# Mutating a minibinder against a cyanobacterial DUF192 protein

Target, a DUF192 domain-containing protein from Cyanophyceae: MPHALHRHRLAAALLGLGLTGGAVALADPPPSRQPPPQWLPLEARWCPEPGRCIALEVADEPHEQAKGLQLRPALPPLRGMWFPFPRPTVARFWMHRTPEPLDMLFVAGGRVVAIETAAQPCPHLPCPSYGPAQRVEGVLELAAGQGAAQGIAVGTPVVIEPLQISPPQGAHP

Starting binder, 76 residues: SMRLSPPFIAMMKRLKDLSEETGEDYLSEENLEALYDFWLDNIYEINKIDEDDPDFEDRIEEKVDRFRELLRRRRQ

Backbone model:
Amino acid sequence: MPHALHRHRLAAALLGLGLTGGAVALADPPPSRQPPPQWLPLEARWCPEPGRCIALEVADEPHEQAKGLQLRPALPPLRGMWFPFPRPTVARFWMHRTPEPLDMLFVAGGRVVAIETAAQPCPHLPCPSYGPAQRVEGVLELAAGQGAAQGIAVGTPVVIEPLQISPPQGAHP
Amino acid sequence: SMRLSPPFIAMMKRLKDLSEETGEDYLSEENLEALYDFWLDNIYEINKIDEDDPDFEDRIEEKVDRFRELLRRRRQ
């Protein structure tokens, strides 16, 4: 049996310590609280048209994907967040604690295969989840309406490449 | 938004089944917020559970059991 999973016993021990009965104040983790918003470096880009590129924060760690754009103000135009997956997977996203509406672009085989246009904030659980039933390689999130503004549709090719943050301006005044 | 990882989805599905079996509403707003916080507090451990691992369901059951014990202790 291929058991490669290693558990971090520290996290389980901490939760166990909070569960002893009697007068111990360890019963629970702290009351629910909203962590601060996540701000990731712009590391990637996607240019649906030559010369018009969307700069991307990349959420590729578990905690980055779980936080996403929670508690963030609206993304500016030509800005987004890319959620890559190590292997194609069925992806589900929700808008809990996400105050601004988003376009969600689901990507498989190097193309947009599904779009959720203007997914709306959901402040109270349970929330609807979004995503196609097929496996996808990643998800792009843009401010609501930016998919249409950039001419993005199902079938649009997606090529994510490293970002050059400050390309030299052509010196031609 | 944010991604619901496959282990988290599996935990929610298992808790839905347990709600039907026991009559307890594990998917109430309060319990879902607690589950979400539990998931975030244990994110590296939970999200590393590979959905293609033959032991996936056993690993999910263990996390669900820990969550249910947390809720039982909160209720005293």
């Amino acid at each position: 049996m291929p058991h490669a999973l290693h558990r971090h016993r520290l996290a389980a021990a901490l939760l166990g310590l909070g569960l002893t009965g009697g007068a111990v104040a360890l019963a629970d983790p702290p009351p629910s609280r909203q962590p601060p918003p996540q701000w990731l470096p712009l590391e990637a880009r996607w240019c649906p048209e030559p010369g018009r590129c969307i700069a991307l924060e990349v959420a590729d760690e578990p905690h980055e994907q779980a936080k996403g754009l929670q508690l963030r103000p609206a993304l500016p135009p030509l800005r987004g967040m890319w959620f890559p997956f190590p292997r194609p997977t069925v992806a589900r996203f929700w808008m809990h604690r996400t105050p601004e509406p988003l376009d969600m672009l689901f990507v498989a085989g190097g193309r947009v295969v599904a779009i959720e246009t203007a997914a709306q904030p959901c402040p109270h659980l349970p929330c609807p989840s979004y995503g196609p039933a097929q496996r996808v390689e990643g998800v792009l999130e843009l401010a609501a309406g930016q998919g249409a503004a950039q001419g993005i549709a199902v079938g649009t090719p997606v090529v994510i490449e490293p970002l050059q943050i400050s390309p030299p301006q052509g010196a031609h005044p | 938004s944010m991604r619901l990882s496959p282990p988290f989805i599996a935990m929610m599905k298992r808790l839905k089944d347990l709600s039907e079996e026991t009559g307890e509403d594990y998917l109430s707003e309060e319990n879902l917020e607690a589950l979400y916080d539990f998931w975030l507090d244990n994110i590296y451990e939970i999200n590393k559970i590979d959905e293609d691992d033959p032991d996936f369901e056993d690993r999910i059951e263990e996390k669900v059991d820990r969550f249910r014990e947390l809720l039982r202790r909160r209720r005293q």

The binder's first four residues form backbone hydrogen bonds with target Gln65, Leu69, Arg92, Trp94 and Glu141. Its second helix runs from the target's His124–Pro126 loop, past His96 and Arg97, to the helix bearing Pro62, His63 and Ala66. All structures and binding effects here are computed, not measured.

## Step 1: M2K/L32R

The M2K/L32R substitution sharply reduces predicted affinity. In the parent, Met2 rests against target Ala66, Gln70 and Trp94, and Leu32 against target Leu125 and Pro126. The mutant cannot be placed reliably. Putting charges on these largely nonpolar surfaces is probably costly, though either mutation could be responsible.

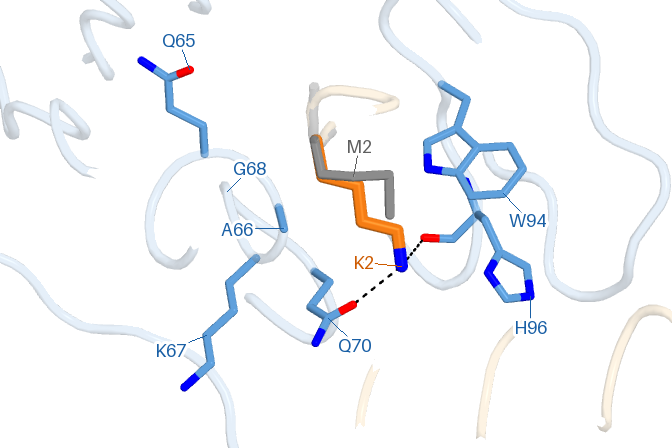
M2K, with the old side chain gray, the new one orange, and target residues including Ala66, Gln70 and Trp94 blue. Each close-up shows one of several predicted models, with close polar atoms joined by dashes; the text follows the consensus of the predictions, so the two can differ.

## Step 2: L32N

The L32N variant is predicted to bind less strongly than the parent. On helix 2, Asn32 still reaches target Leu125 but loses Pro126, and the binder shifts. A polar amide is presumably a poor cover for this hydrophobic patch.

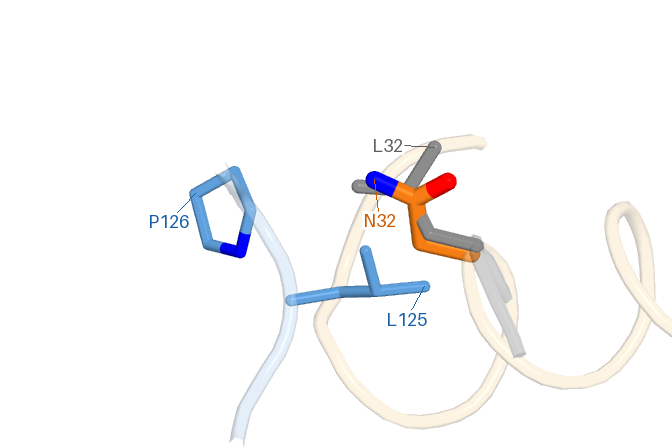
L32N beside target Leu125 and Pro126.

## Step 3: E29Y/L32M

For modelled binding, E29Y/L32M is harmful. Binder Tyr29 touches target His124 without the glutamate's hydrogen bond, while Met32 trades target Pro126 for Trp94. The binder moves, and its Asp52 loses a salt bridge to target Arg87. The two mutations' effects cannot be separated.

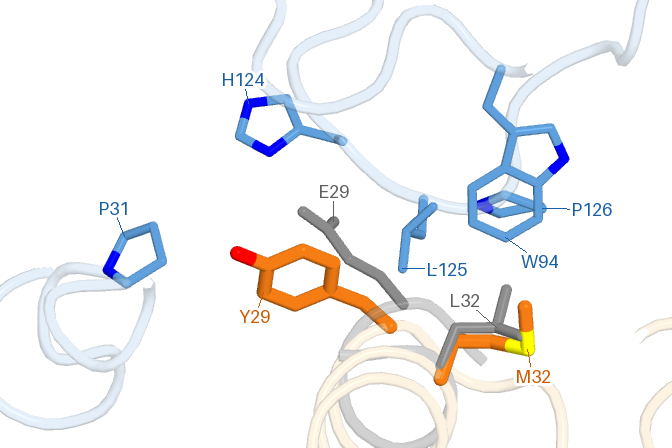
E29Y/L32M with target Trp94, His124, Leu125 and Pro126.

## Step 4: S1M/R66F/E69V

In mutant S1M/R66F/E69V, predicted binding is greatly diminished. Binder Ser1 hydrogen-bonds to target Glu141; methionine gives up those bonds and lodges among target Phe93, Trp94, Met95 and Met104. The added packing may not repay the lost polar bonds. Positions 66 and 69, on binder helix 3, have no lasting target contact before or after, but could affect the fold.

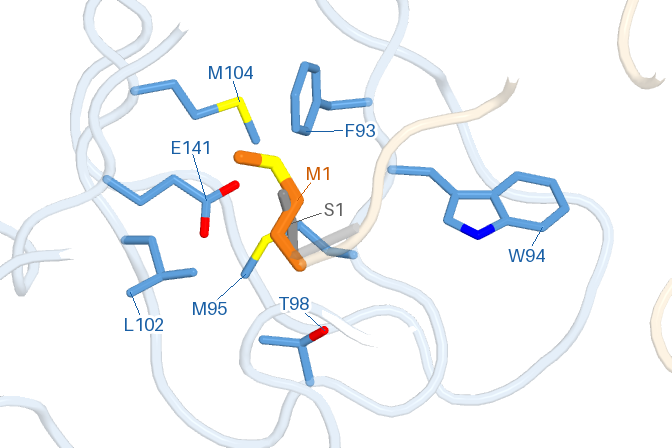
S1M among target Phe93, Met95, Met104 and Glu141.

## Step 5: R59D

Introducing R59D leaves computed affinity about unchanged. The binder shifts, but neither residue at this helix 3 position engages the target consistently, which may explain why charge reversal is tolerated. The starting design remains the parent.

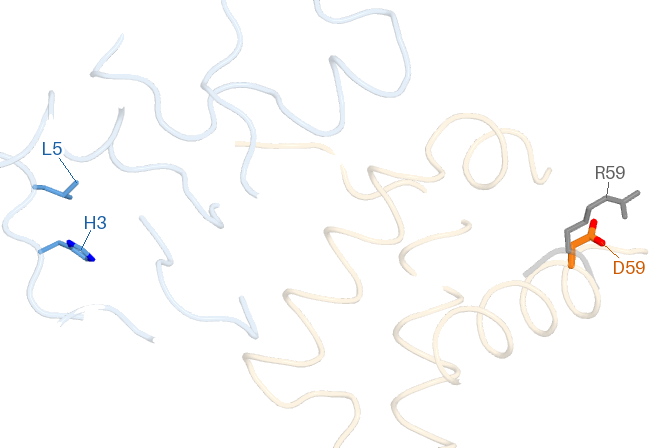
R59D with target His3 and Leu5.

## Step 6: L4M

The L4M substitution lowers predicted affinity. Binder Met4 keeps leucine's backbone bond to target Arg92 and its packing against Arg92 and Trp94, so its own contacts do not explain the loss. The cost may be indirect: binder Ser1 rearranges, and binder Met12 leaves target Trp94.

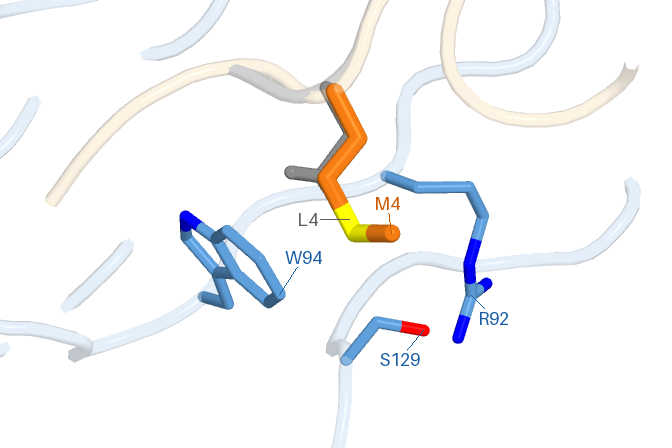
L4M near target Arg92, Trp94 and Ser129.

## Step 7: M12R

The M12R variant is expected to bind more weakly than the parent. Met12, on binder helix 1, lies against target Trp94, whereas arginine only grazes it. The indole ring seems better served by a nonpolar neighbor here.

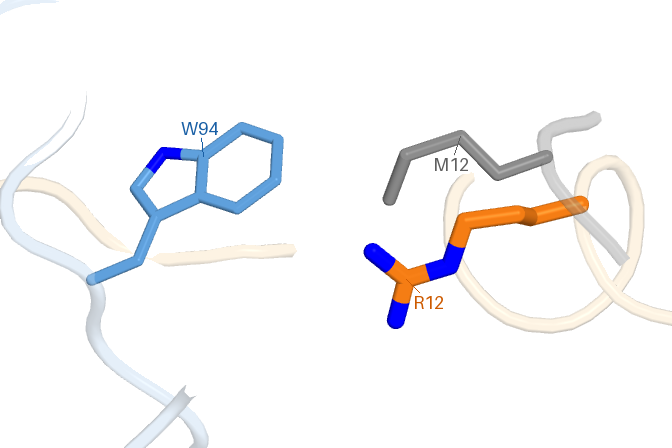
M12R beside target Trp94.

## Step 8: E33R

For predicted binding, E33R is essentially inconsequential, and the parent stays. Binder Glu33 hydrogen-bonds to target His96, pairs with Arg97 and touches Leu125. Arginine forfeits all this and brings a like charge near Arg97. The binder shifts and its Tyr36 meets target Trp94, perhaps compensating.

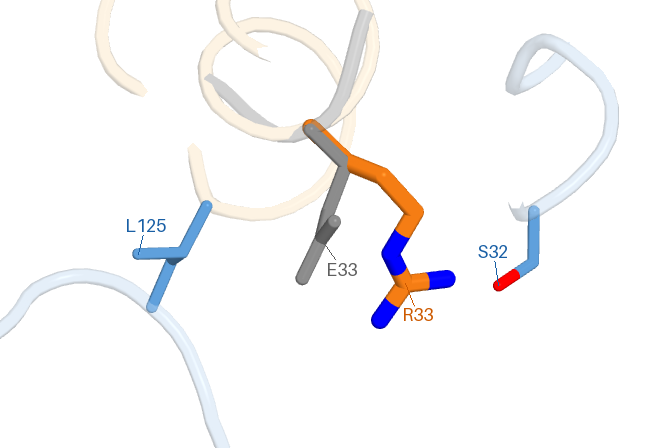
E33R near target Ser32 and Leu125, with the old binder overlaid on the new pose.

## Step 9: S1A/R3Y/Y44E

In mutant S1A/R3Y/Y44E, modelled binding is enhanced, and it becomes the parent. Binder Ala1 loses the hydroxyl but keeps backbone bonds to target Leu69 and Glu141. Tyr3 drops arginine's side-chain bond to target Gln65, stays against Phe85 and Phe93, and adds Ala91. On helix 2, Glu44 retains target Pro62 but lets go of His63. An aromatic ring plausibly suits the phenylalanine-lined surface, although no variant tests R3Y alone.

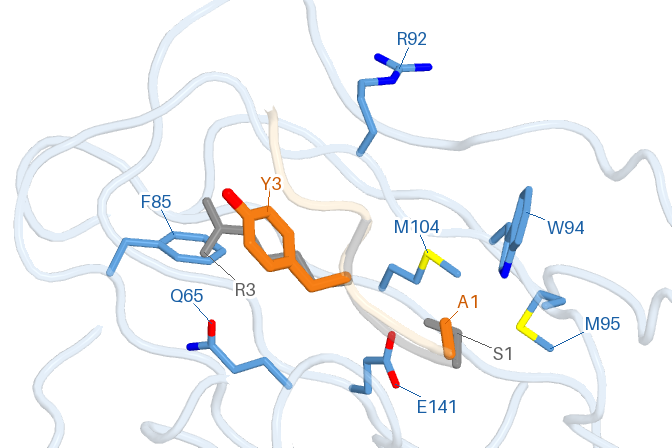
S1A/R3Y with target Gln65, Phe85, Met95 and Glu141.

## Step 10: Y36E

Introducing Y36E increases predicted affinity, and it is carried forward. On binder helix 2, Tyr36 hydrogen-bonds to target Gln70 and leans on Arg97. Glutamate instead forms a salt bridge with Arg97 and hydrogen bonds with target Trp94 and His96. A carboxylate appears well matched to this cluster of donors and positive charge, and here the gain belongs to one mutation.

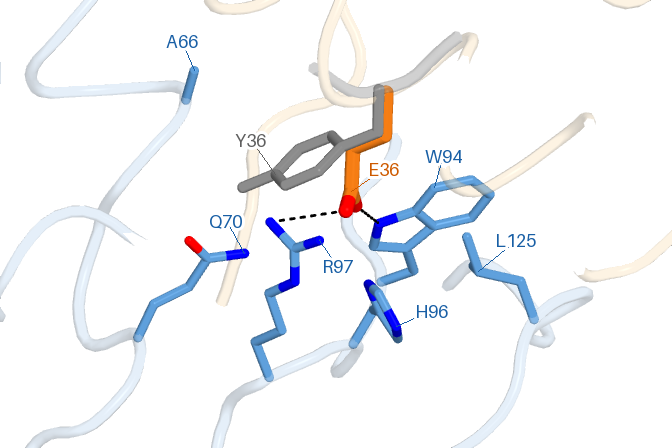
Y36E among target Gln70, Trp94, His96 and Arg97.

## Step 11: E33M

The E33M substitution is about neutral for computed affinity and is not kept. Methionine replaces the polar bonds to target His96 and Arg97 with packing against His96 and Leu125, while binder Asp37 gains a salt bridge to target Arg33. Again, the binder's acid at position 33 looks dispensable.

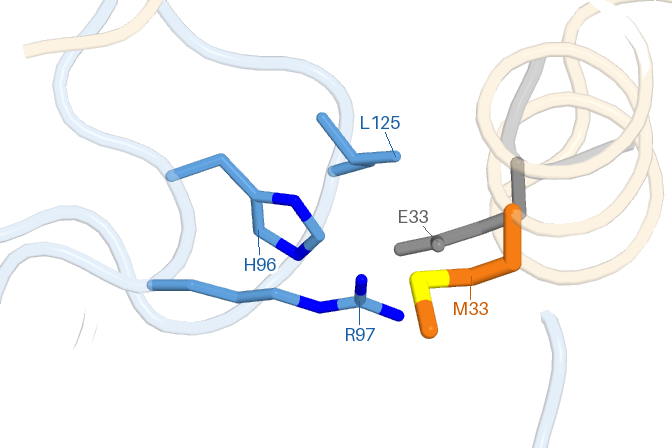
E33M with target His96, Arg97 and Leu125.

## Step 12: I9Y/E33Y/D37N

The I9Y/E33Y/D37N variant is predicted to bind about as strongly as the parent, which is retained. Binder Tyr9 contacts target Arg92 as isoleucine does, Tyr33 hydrogen-bonds to target His96, and Asn37 reaches the backbone of target Pro31. Binder positions 33 and 37 both lose their bridges to target Arg97. New links in the shifted pose, including binder Asp52 to target Arg135, may offset that.

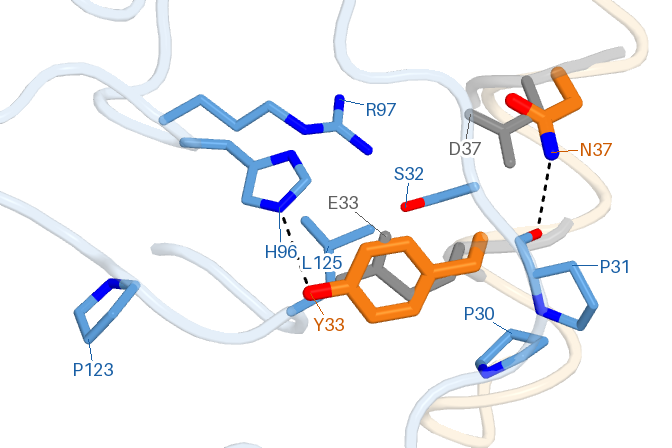
E33Y/D37N near target Pro31, His96, Arg97 and Leu125.

## Step 13: M2L/M12I/W39L

For modelled binding, M2L/M12I/W39L makes little difference, so the parent stands. Binder Leu2 no longer packs against target Trp94 but preserves the backbone bond to it, and Leu39 lacks tryptophan's contact with target Ala66. Binder Ile12, unlike arginine, stays against target Trp94, consistent with a preference for a nonpolar residue there.

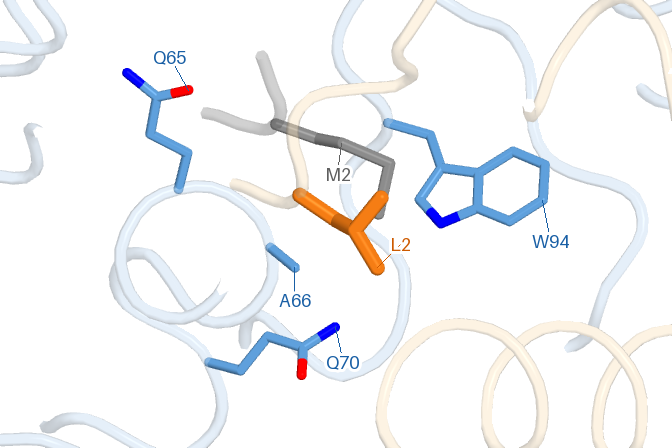
M2L with target Gln65, Ala66, Gln70 and Trp94.

## Step 14: D37Q/W39S/I43R

In mutant D37Q/W39S/I43R, predicted binding is diminished. Along helix 2, Gln37 loses the bridge to target Arg97, Ser39 falls short of target Ala66, and Arg43 keeps target His63 but loses Pro62 and Ala66. Binder Glu44 also leaves target Pro62. Earlier variants tolerate changes at 37 and 39, so I suspect Arg43 or the cumulative loss of packing.

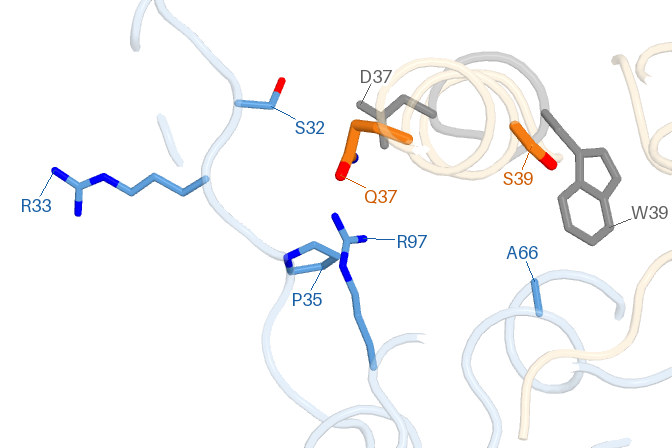
D37Q/W39S near target Ser32, Arg33, Ala66 and Arg97.

## Step 15: M2S/I43V

Introducing M2S/I43V raises computed affinity, giving a new parent. Binder Ser2 keeps the backbone bond to target Trp94, adds a hydrogen bond to the Ala66 backbone and touches Gln70. Val43 holds target Pro62 and His63 but not Ala66. Binder Glu36 gains a hydrogen bond to target Gln70 and settles against Trp94 and Arg97. The smaller side chains may allow closer seating, though neither is tested alone.

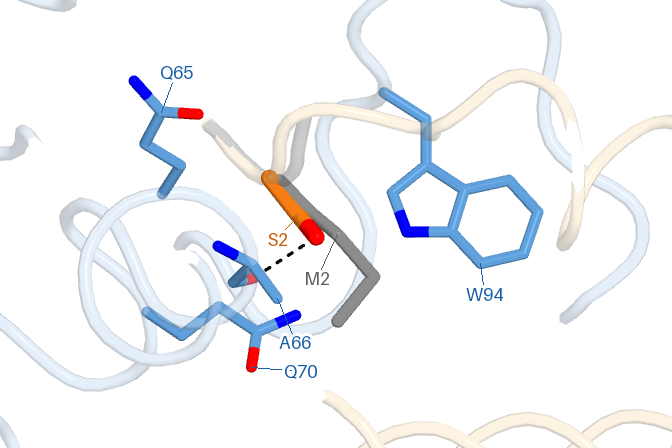
M2S with target Gln65, Ala66, Gln70 and Trp94.

## Step 16: S2M/L4M/E36Y

The S2M/L4M/E36Y substitution reduces predicted affinity. Binder Met2 loses serine's bond to target Ala66, Met4 exchanges target Phe93 for Ser129, and Tyr36 gives up the bond to target His96 and the bridge to Arg97. This agrees with the single mutations at binder positions 4 and 36, leaving the share of S2M unknown.

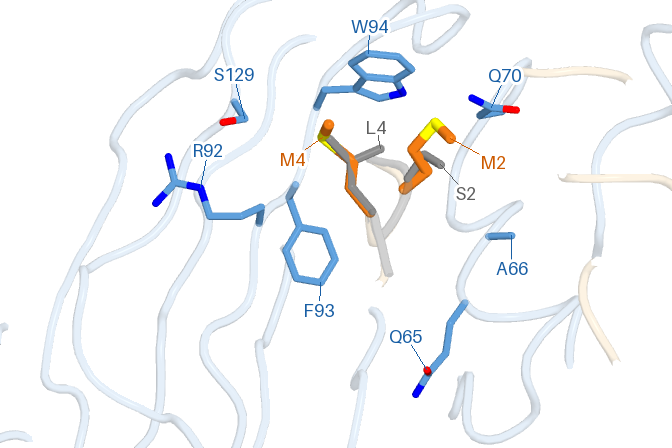
S2M/L4M among target Ala66, Arg92, Phe93, Trp94 and Ser129.

## The resulting design: S1A/M2S/R3Y/Y36E/I43V/Y44E

The best design comes from step 15, includes the mutations of steps 9 and 10, and is predicted to bind far better than the start.

Its sequence: ASYLSPPFIAMMKRLKDLSEETGEDYLSEENLEALEDFWLDNVEEINKIDEDDPDFEDRIEEKVDRFRELLRRRRQ

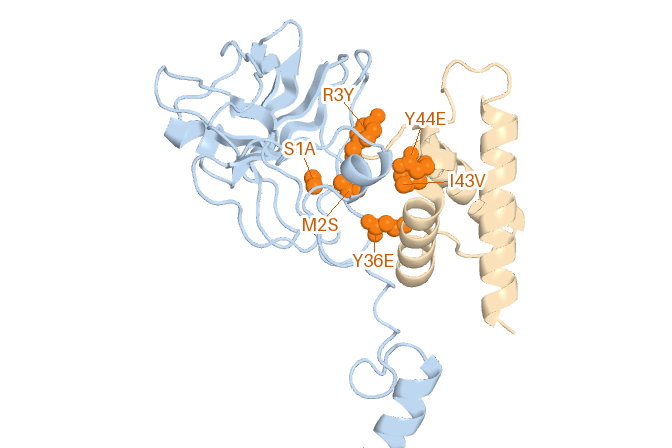
The final complex, with the target pale blue, the binder pale orange and the mutated side chains as orange spheres.

## What this target wants

The predictions favor a binder N-terminus held by backbone hydrogen bonds, with small residues at positions 1 and 2 and tyrosine at 3 against target Phe85 and Phe93, though these preferences come from combined mutations. Single mutations give firmer support for Leu4 beside target Arg92, a nonpolar residue at 12 against target Trp94, Leu32 on target Leu125 and Pro126, and Glu36 facing target His96 and Arg97. A compact hydrophobic residue at 43 appears to suit target Pro62 and His63.

Binder position 33 accepts quite different side chains despite its salt bridge, and positions 9, 37, 39 and 59 tolerate some change. The predictions argue against methionine at 4, arginine at 12 and polar residues at 32. More tentatively, they also disfavor a bulky first residue and stripping hydrophobic contact from 39 and 43 together.